The target was a bacterial DUF4186 domain-containing protein.

Target sequence: MLSWPIFWPEIVQSALPAVDEACWRRLRAARFRAGFRLDAEDQAYLQHKGLERVLEHAADFIGRRLAPAQPLRDGKQTPWRGHPVFVAQHATASCCRGCIAKWHGFEAGRPLDSRQQAYLLALIRRWLVEVEAAGEAAQADLFG

Starting nanobody (VHH) sequence, with both chains numbered sequentially: EVQLVESGGGLVQAGGSLRLSCVASGITVSGALMAWYRQPPGNERDWVATIDGDDTRYADSVKGRFTVSRDNAKNTLYLQMNSLEPEDTATYYCWDFYNAIWGQGTLVTVSS

Nothing here was measured; every structure and every effect on binding is a prediction.

## Mutant 1: D52Q/R57K

Both replacements fell in the binder's CDR2 loop. D52 had formed a salt bridge with target K49 and a hydrogen bond with target Y45. R57 had paired with target D42, rested on Y45 and hydrogen-bonded to the G82 backbone.

Checked in silico, D52Q/R57K looked like a large downgrade, and the starting sequence remained the working design. The mutant could not be placed reliably on the target. Losing the charge at 52 or arginine's broad hydrogen-bonding group at 57 could have been responsible.

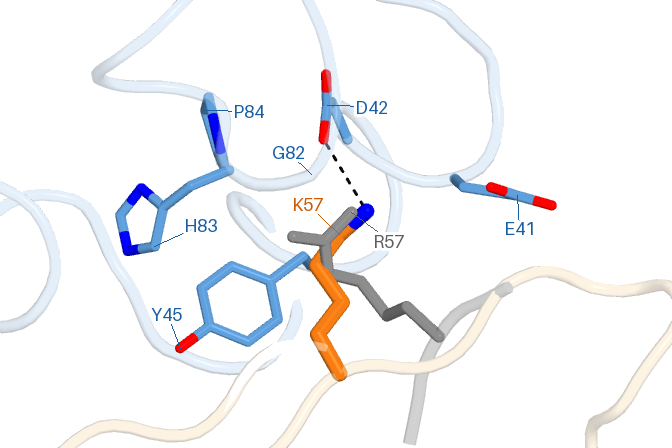
Binder R57K near target D42, Y45 and G82, with the old side chain gray, the new one orange and target residues blue. Throughout, dashed lines are the polar contacts of just the one model drawn; the text follows the consensus of the predictions, so the two can differ.

## Mutant 2: D52R

This replacement reversed the charge of binder D52, the partner of target Y45 and K49. D52R probably impaired binding severely, according to the prediction, and was dropped. No dependable pose emerged. An arginine here would likely forfeit the salt bridge and be repelled by target K49 and nearby R53.

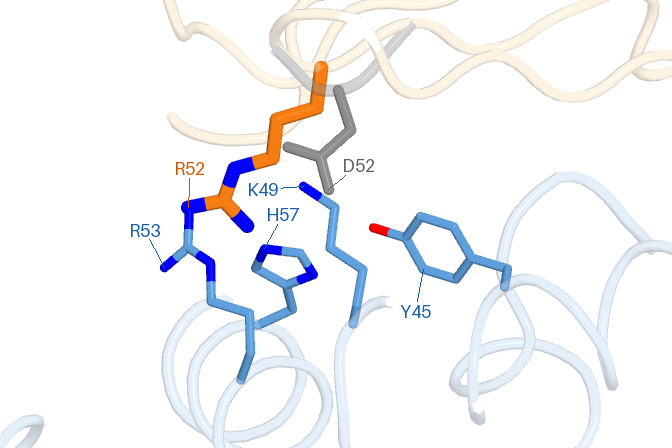
Binder D52R, overlaid on the earlier design's pose, beside target Y45, K49, R53 and H57.

## Mutant 3: L33R/N99A

Binder L33, in CDR1, had lain against target H57 and F61, while N99, in CDR3, had only grazed target R64. Relative to the working design, L33R/N99A greatly weakened the predicted association and was discarded. Its binding geometry was uncertain. Putting a charge where leucine had covered aromatic rings seemed the likelier cause, although neither replacement was tested alone.

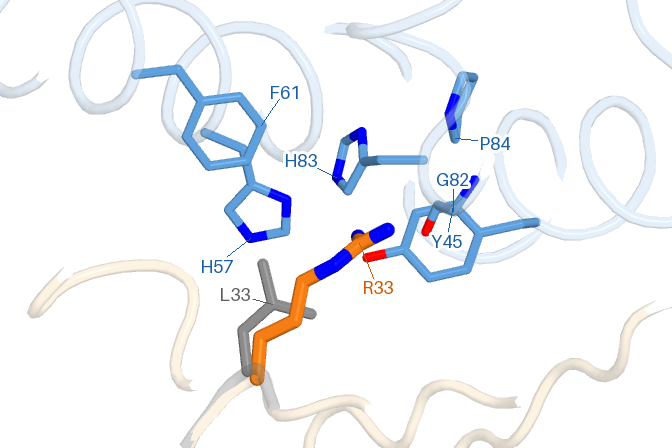
Binder L33R, superimposed on the earlier design's pose, near target Y45, H57 and F61.

## Mutant 4: R57E

Glutamate replaced binder R57, which had engaged target D42, Y45 and the G82 backbone. Predicted binding after R57E was reduced, tentatively, so arginine stayed. There was no trustworthy pose to inspect. A carboxylate would be expected to sit poorly beside target E41 and D42, and it could not donate a hydrogen bond as arginine had.

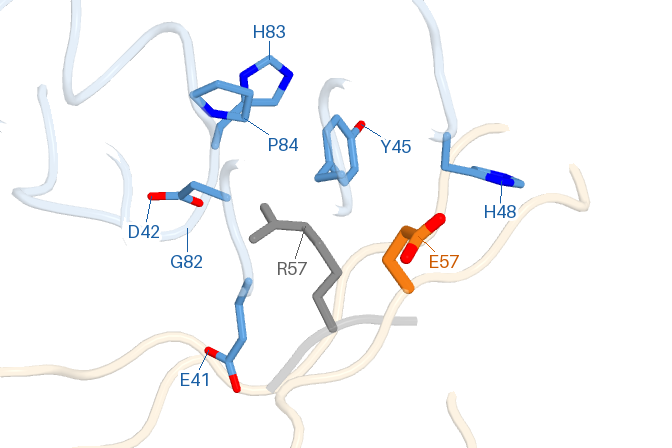
Binder R57E among target E41, D42, Y45 and G82.

## Mutant 5: R57N/Y98D

Binder R57, the partner of target D42, became a short, neutral residue. In CDR3, Y98 had leaned on target H57 and D60 and hydrogen-bonded to H57, with its backbone bonded to target R64.

With R57N/Y98D, the binder was predicted to hold the target far less firmly, and the pair was rejected. The new contacts could not be assigned. Loss of the salt bridge at 57 and a new acid near target D60 were both plausible costs.

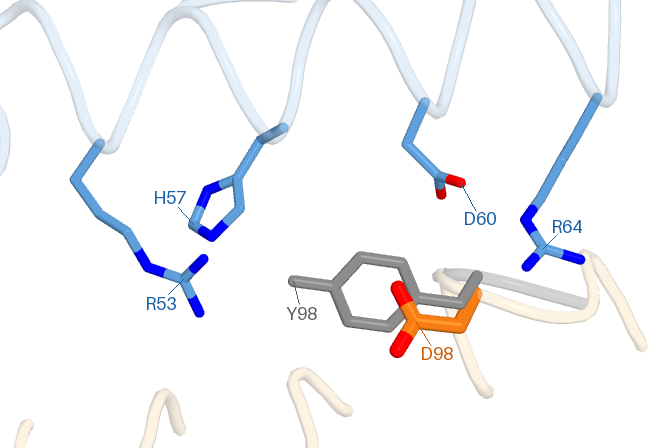
Binder Y98D, placed on the earlier design's pose, near target H57, D60 and R64.

## Mutant 6: W95Y/Y98T

Two CDR3 aromatics were replaced. Binder W95 had pressed against target R65 and F86, and Y98 had contacted target H57, D60 and R64. In silico, W95Y/Y98T looked like an upgrade, and it became the working design.

Y95 hydrogen-bonded to target R65 and the Q77 backbone while touching P79 and F86. T98 settled against target R64, without the old bond to H57. The tyrosine hydroxyl may have suited the partly polar surroundings of 95, or a smaller residue may have fitted better at 98; their shares could not be separated.

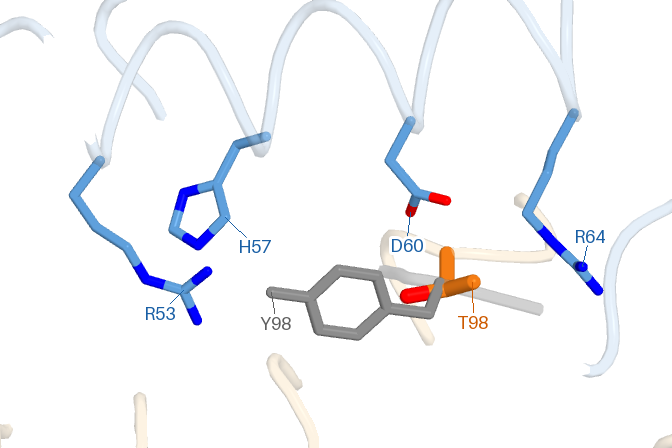
Binder Y98T beside target R53, H57, D60 and R64.

## Mutant 7: D55T/A100P

Binder D55, in CDR2, had made a hydrogen bond to target H48 and a salt bridge to K49. A100, in CDR3, had rested on target R65. By the prediction, D55T/A100P probably impaired binding, and it was not kept.

P100 still met target R65, but T55 scarcely reached H48 or K49. The lost polar contacts offered the simplest explanation, though proline might also have constrained the loop unfavorably.

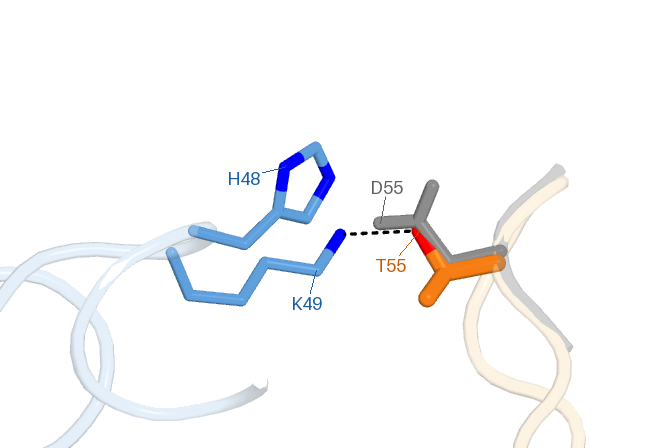
Binder D55T next to target H48 and K49.

## Mutant 8: D52E/Y95I/N99E

Binder D52 had bonded to target Y45 and K49, Y95 had contacted target R65, Q77, P79 and F86, and N99 had come to hydrogen-bond with target R64. Relative to the working design, D52E/Y95I/N99E strengthened the modelled association, and all three replacements were carried forward.

E52 formed salt bridges with target K49 and R53 and a hydrogen bond with H57. E99 paired with target R64, whereas I95 only brushed R65. Elsewhere, binder D46 gained a salt bridge to target R81, and binder R57 one to target E41, although binder R45 came near the like-charged target R73. Better charge pairing may have outweighed the contacts given up at 95.

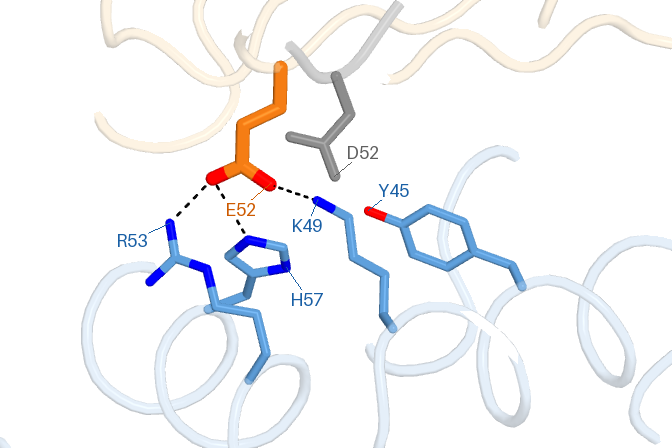
Binder D52E with target Y45, K49, R53 and H57.

## Mutant 9: E52D

Binder E52, which had reached target K49, R53 and H57, was returned to aspartate. Computed binding after E52D was tentatively lower, so glutamate was retained.

D52 kept target K49 and bonded to Y45, but missed R53 and H57. Binder R57 also lost its bridge to target E41, while binder T50 gained a bond to the target G82 backbone. Since the charge was unchanged, glutamate's advantage probably lay in the reach given by its extra methylene.

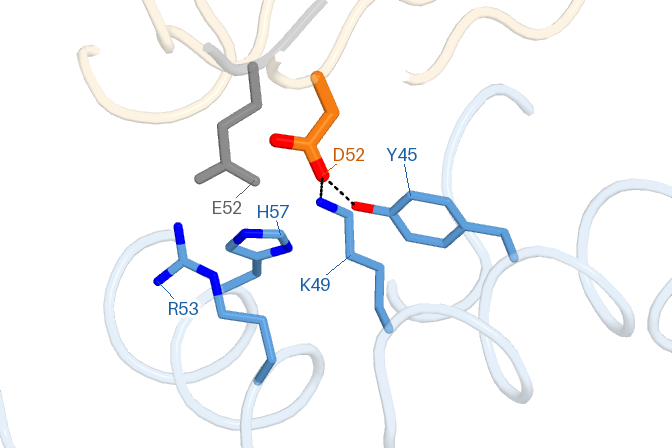
Binder E52D with target Y45, K49, R53 and H57.

## Mutant 10: F97L

Binder F97, in CDR3, had nestled among target F61, G82, H83 and F86, with its backbone bonded to R65. With F97L, the binder was predicted to hold the target more firmly, and this became the working design.

L97 kept target F61, F86 and the backbone bond but no longer touched G82 or H83. Binder D55 also lost its packing against target K49. The contacts did not explain the gain; leucine may simply have fitted this hydrophobic patch more comfortably.

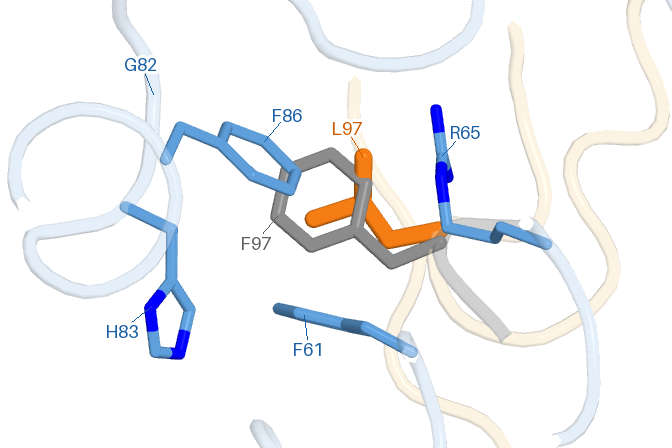
Binder F97L amid target F61, R65, G82, H83 and F86.

## Mutant 11: T28D/E52D/L97Y

Binder T28, in CDR1, had made no lasting target contact. E52 had engaged target K49, R53 and H57, and L97 had sat against target F61 and F86. Checked computationally, T28D/E52D/L97Y looked like a large downgrade and was set aside.

D28 stayed unengaged, and D52 again missed target R53 and H57. Y97 added contacts with target G82 and H83, including a hydrogen bond to the G82 backbone, while binder T98 lost touch with target D60. E52D had been unfavorable alone and probably contributed, but the source of the further drop was unclear.

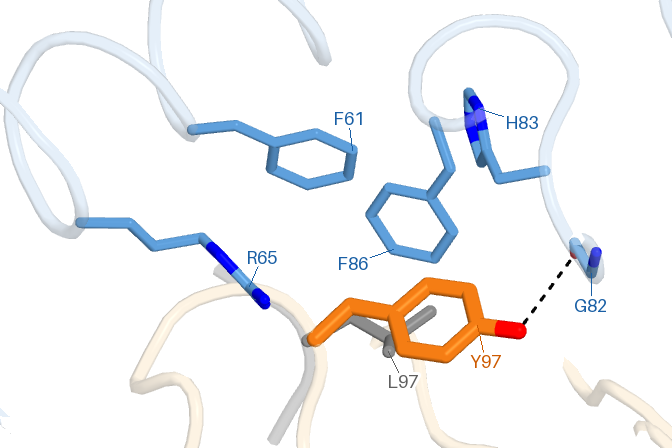
Binder L97Y amid target F61, R65, G82, H83 and F86.

## Mutant 12: L33A/I95V/D96R

Binder L33 had covered target H57 and F61, while I95 and D96 in CDR3 had only skimmed target R65. L33A/I95V/D96R probably did severe harm to binding, as modelled, and was dropped. No reliable complex was obtained. Alanine may have left a gap over the target's rings, and R96 may have been repelled by target R65, but neither effect was isolated.

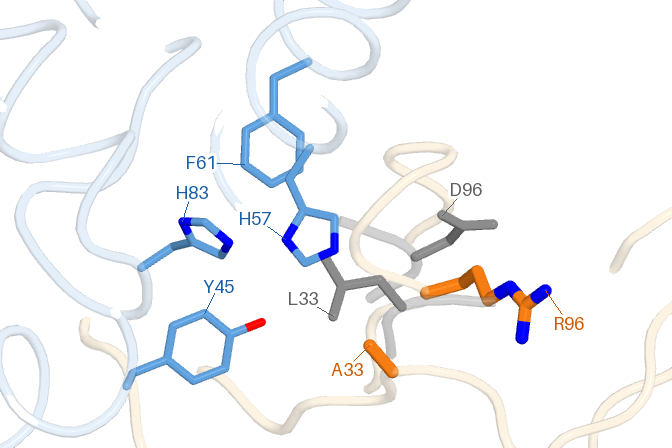
Binder L33A/D96R, shown with target Y45, H57, F61 and H83.

## Mutant 13: I95T/L97Y/I101L

Within CDR3, binder I95 had lightly touched target R65, L97 had lain on target F61 and F86, and I101 had grazed target L72. Relative to the working design, I95T/L97Y/I101L left the predicted association about the same and was not adopted.

T95 made no persistent contact, and L101 remained marginal. Y97 again reached target H83 and bonded to the G82 backbone. Tyrosine thus seemed tolerable at 97 in this combination, though its extra contacts came with no net benefit.

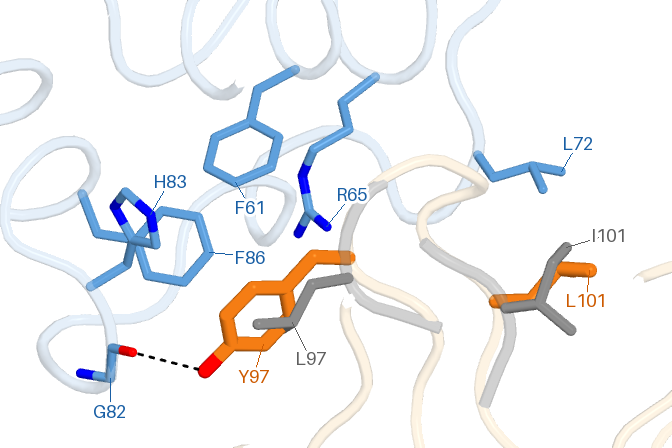
Binder L97Y/I101L near target F61, L72, G82, H83 and F86.

## Mutant 14: R57K/L97F

Binder R57 had bridged target E41 and D42 and contacted Y45 and G82, while L97 had met target F61 and F86. Predicted binding after R57K/L97F was, tentatively, much reduced, and neither replacement was kept.

K57 preserved most of those contacts but lost the salt bridge to target E41. F97 added contact with target H83. Phenylalanine had already compared unfavorably with leucine, and lysine may have added to the cost by spanning the two target acids less well than arginine.

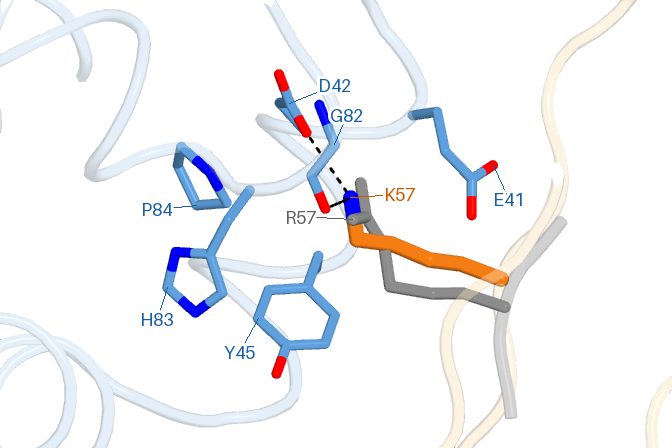
Binder R57K beside target E41, D42, Y45 and G82.

## Mutant 15: L33I

Binder L33, lying across target H57 and F61, was exchanged for its isomer. With L33I, the modelled binder held the target less firmly, so leucine stayed.

I33 touched target H57 but lost F61, while binder E52 gained a hydrogen bond to target Y45. Branching nearer the backbone probably left too little bulk where F61 lay, suggesting that shape mattered as well as hydrophobicity.

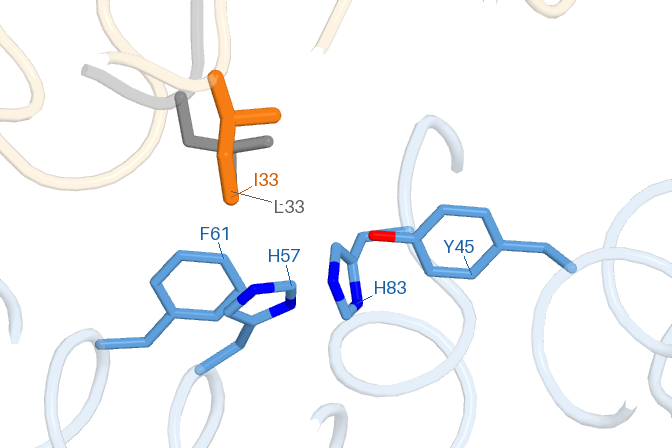
Binder L33I near target Y45, H57, F61 and H83.

## Mutant 16: D96E

Binder D96, which had hardly touched target R65, was lengthened by one methylene. Checked in silico, D96E looked like a wash, and the working design was left as it was.

E96 found no stable partner. Binder L97 lost contact with target F61, while binder D55 and E99 gained packing on target K49 and R64, respectively. These shifts may have offset each other, with position 96 itself adding little directly.

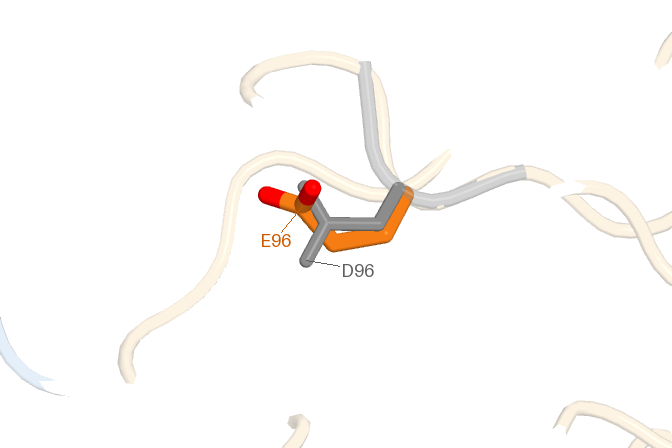
Binder D96E, with no target residue near enough to be shown.

## Final design

The best design was mutant 10, which differed from the start by D52E/W95I/F97L/Y98T/N99E. It was predicted to be a far better binder than the starting nanobody, and its interface was modelled with confidence.

Final sequence: EVQLVESGGGLVQAGGSLRLSCVASGITVSGALMAWYRQPPGNERDWVATIEGDDTRYADSVKGRFTVSRDNAKNTLYLQMNSLEPEDTATYYCIDLTEAIWGQGTLVTVSS

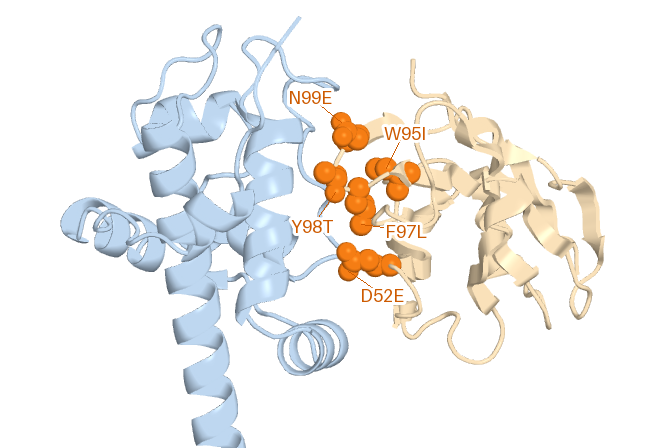
The final complex, with the target pale blue, the binder pale orange and side chains that differ from the start as orange spheres.

## What the predictions favored

The predictions favored matched charges around a small hydrophobic patch. On the binder, that meant glutamate at 52 to reach target K49 and R53, and arginine at 57 to span target E41 and D42. Leucine was preferred at 33, over target H57 and F61, and at 97, against target F61 and F86.

Acids at binder 55 and 99, facing target K49 and R64, and threonine at 98 also belonged to the favored interface, though they were tested only in combinations. Binder positions 95 and 96 contributed little direct contact in the end. The framework supplied contacts that were never varied: Y37, D46 and W47 along the target's P79 to G82 loop, and K63 with target E41.

The changes to avoid on the binder, by these predictions, were reversing the charge at 52 or 57, shortening E52, putting isoleucine at 33 and restoring phenylalanine at 97. Combined replacements also argued, less directly, against neutral residues at 52 or 55, lysine or asparagine at 57, and a very small or charged side chain at 33.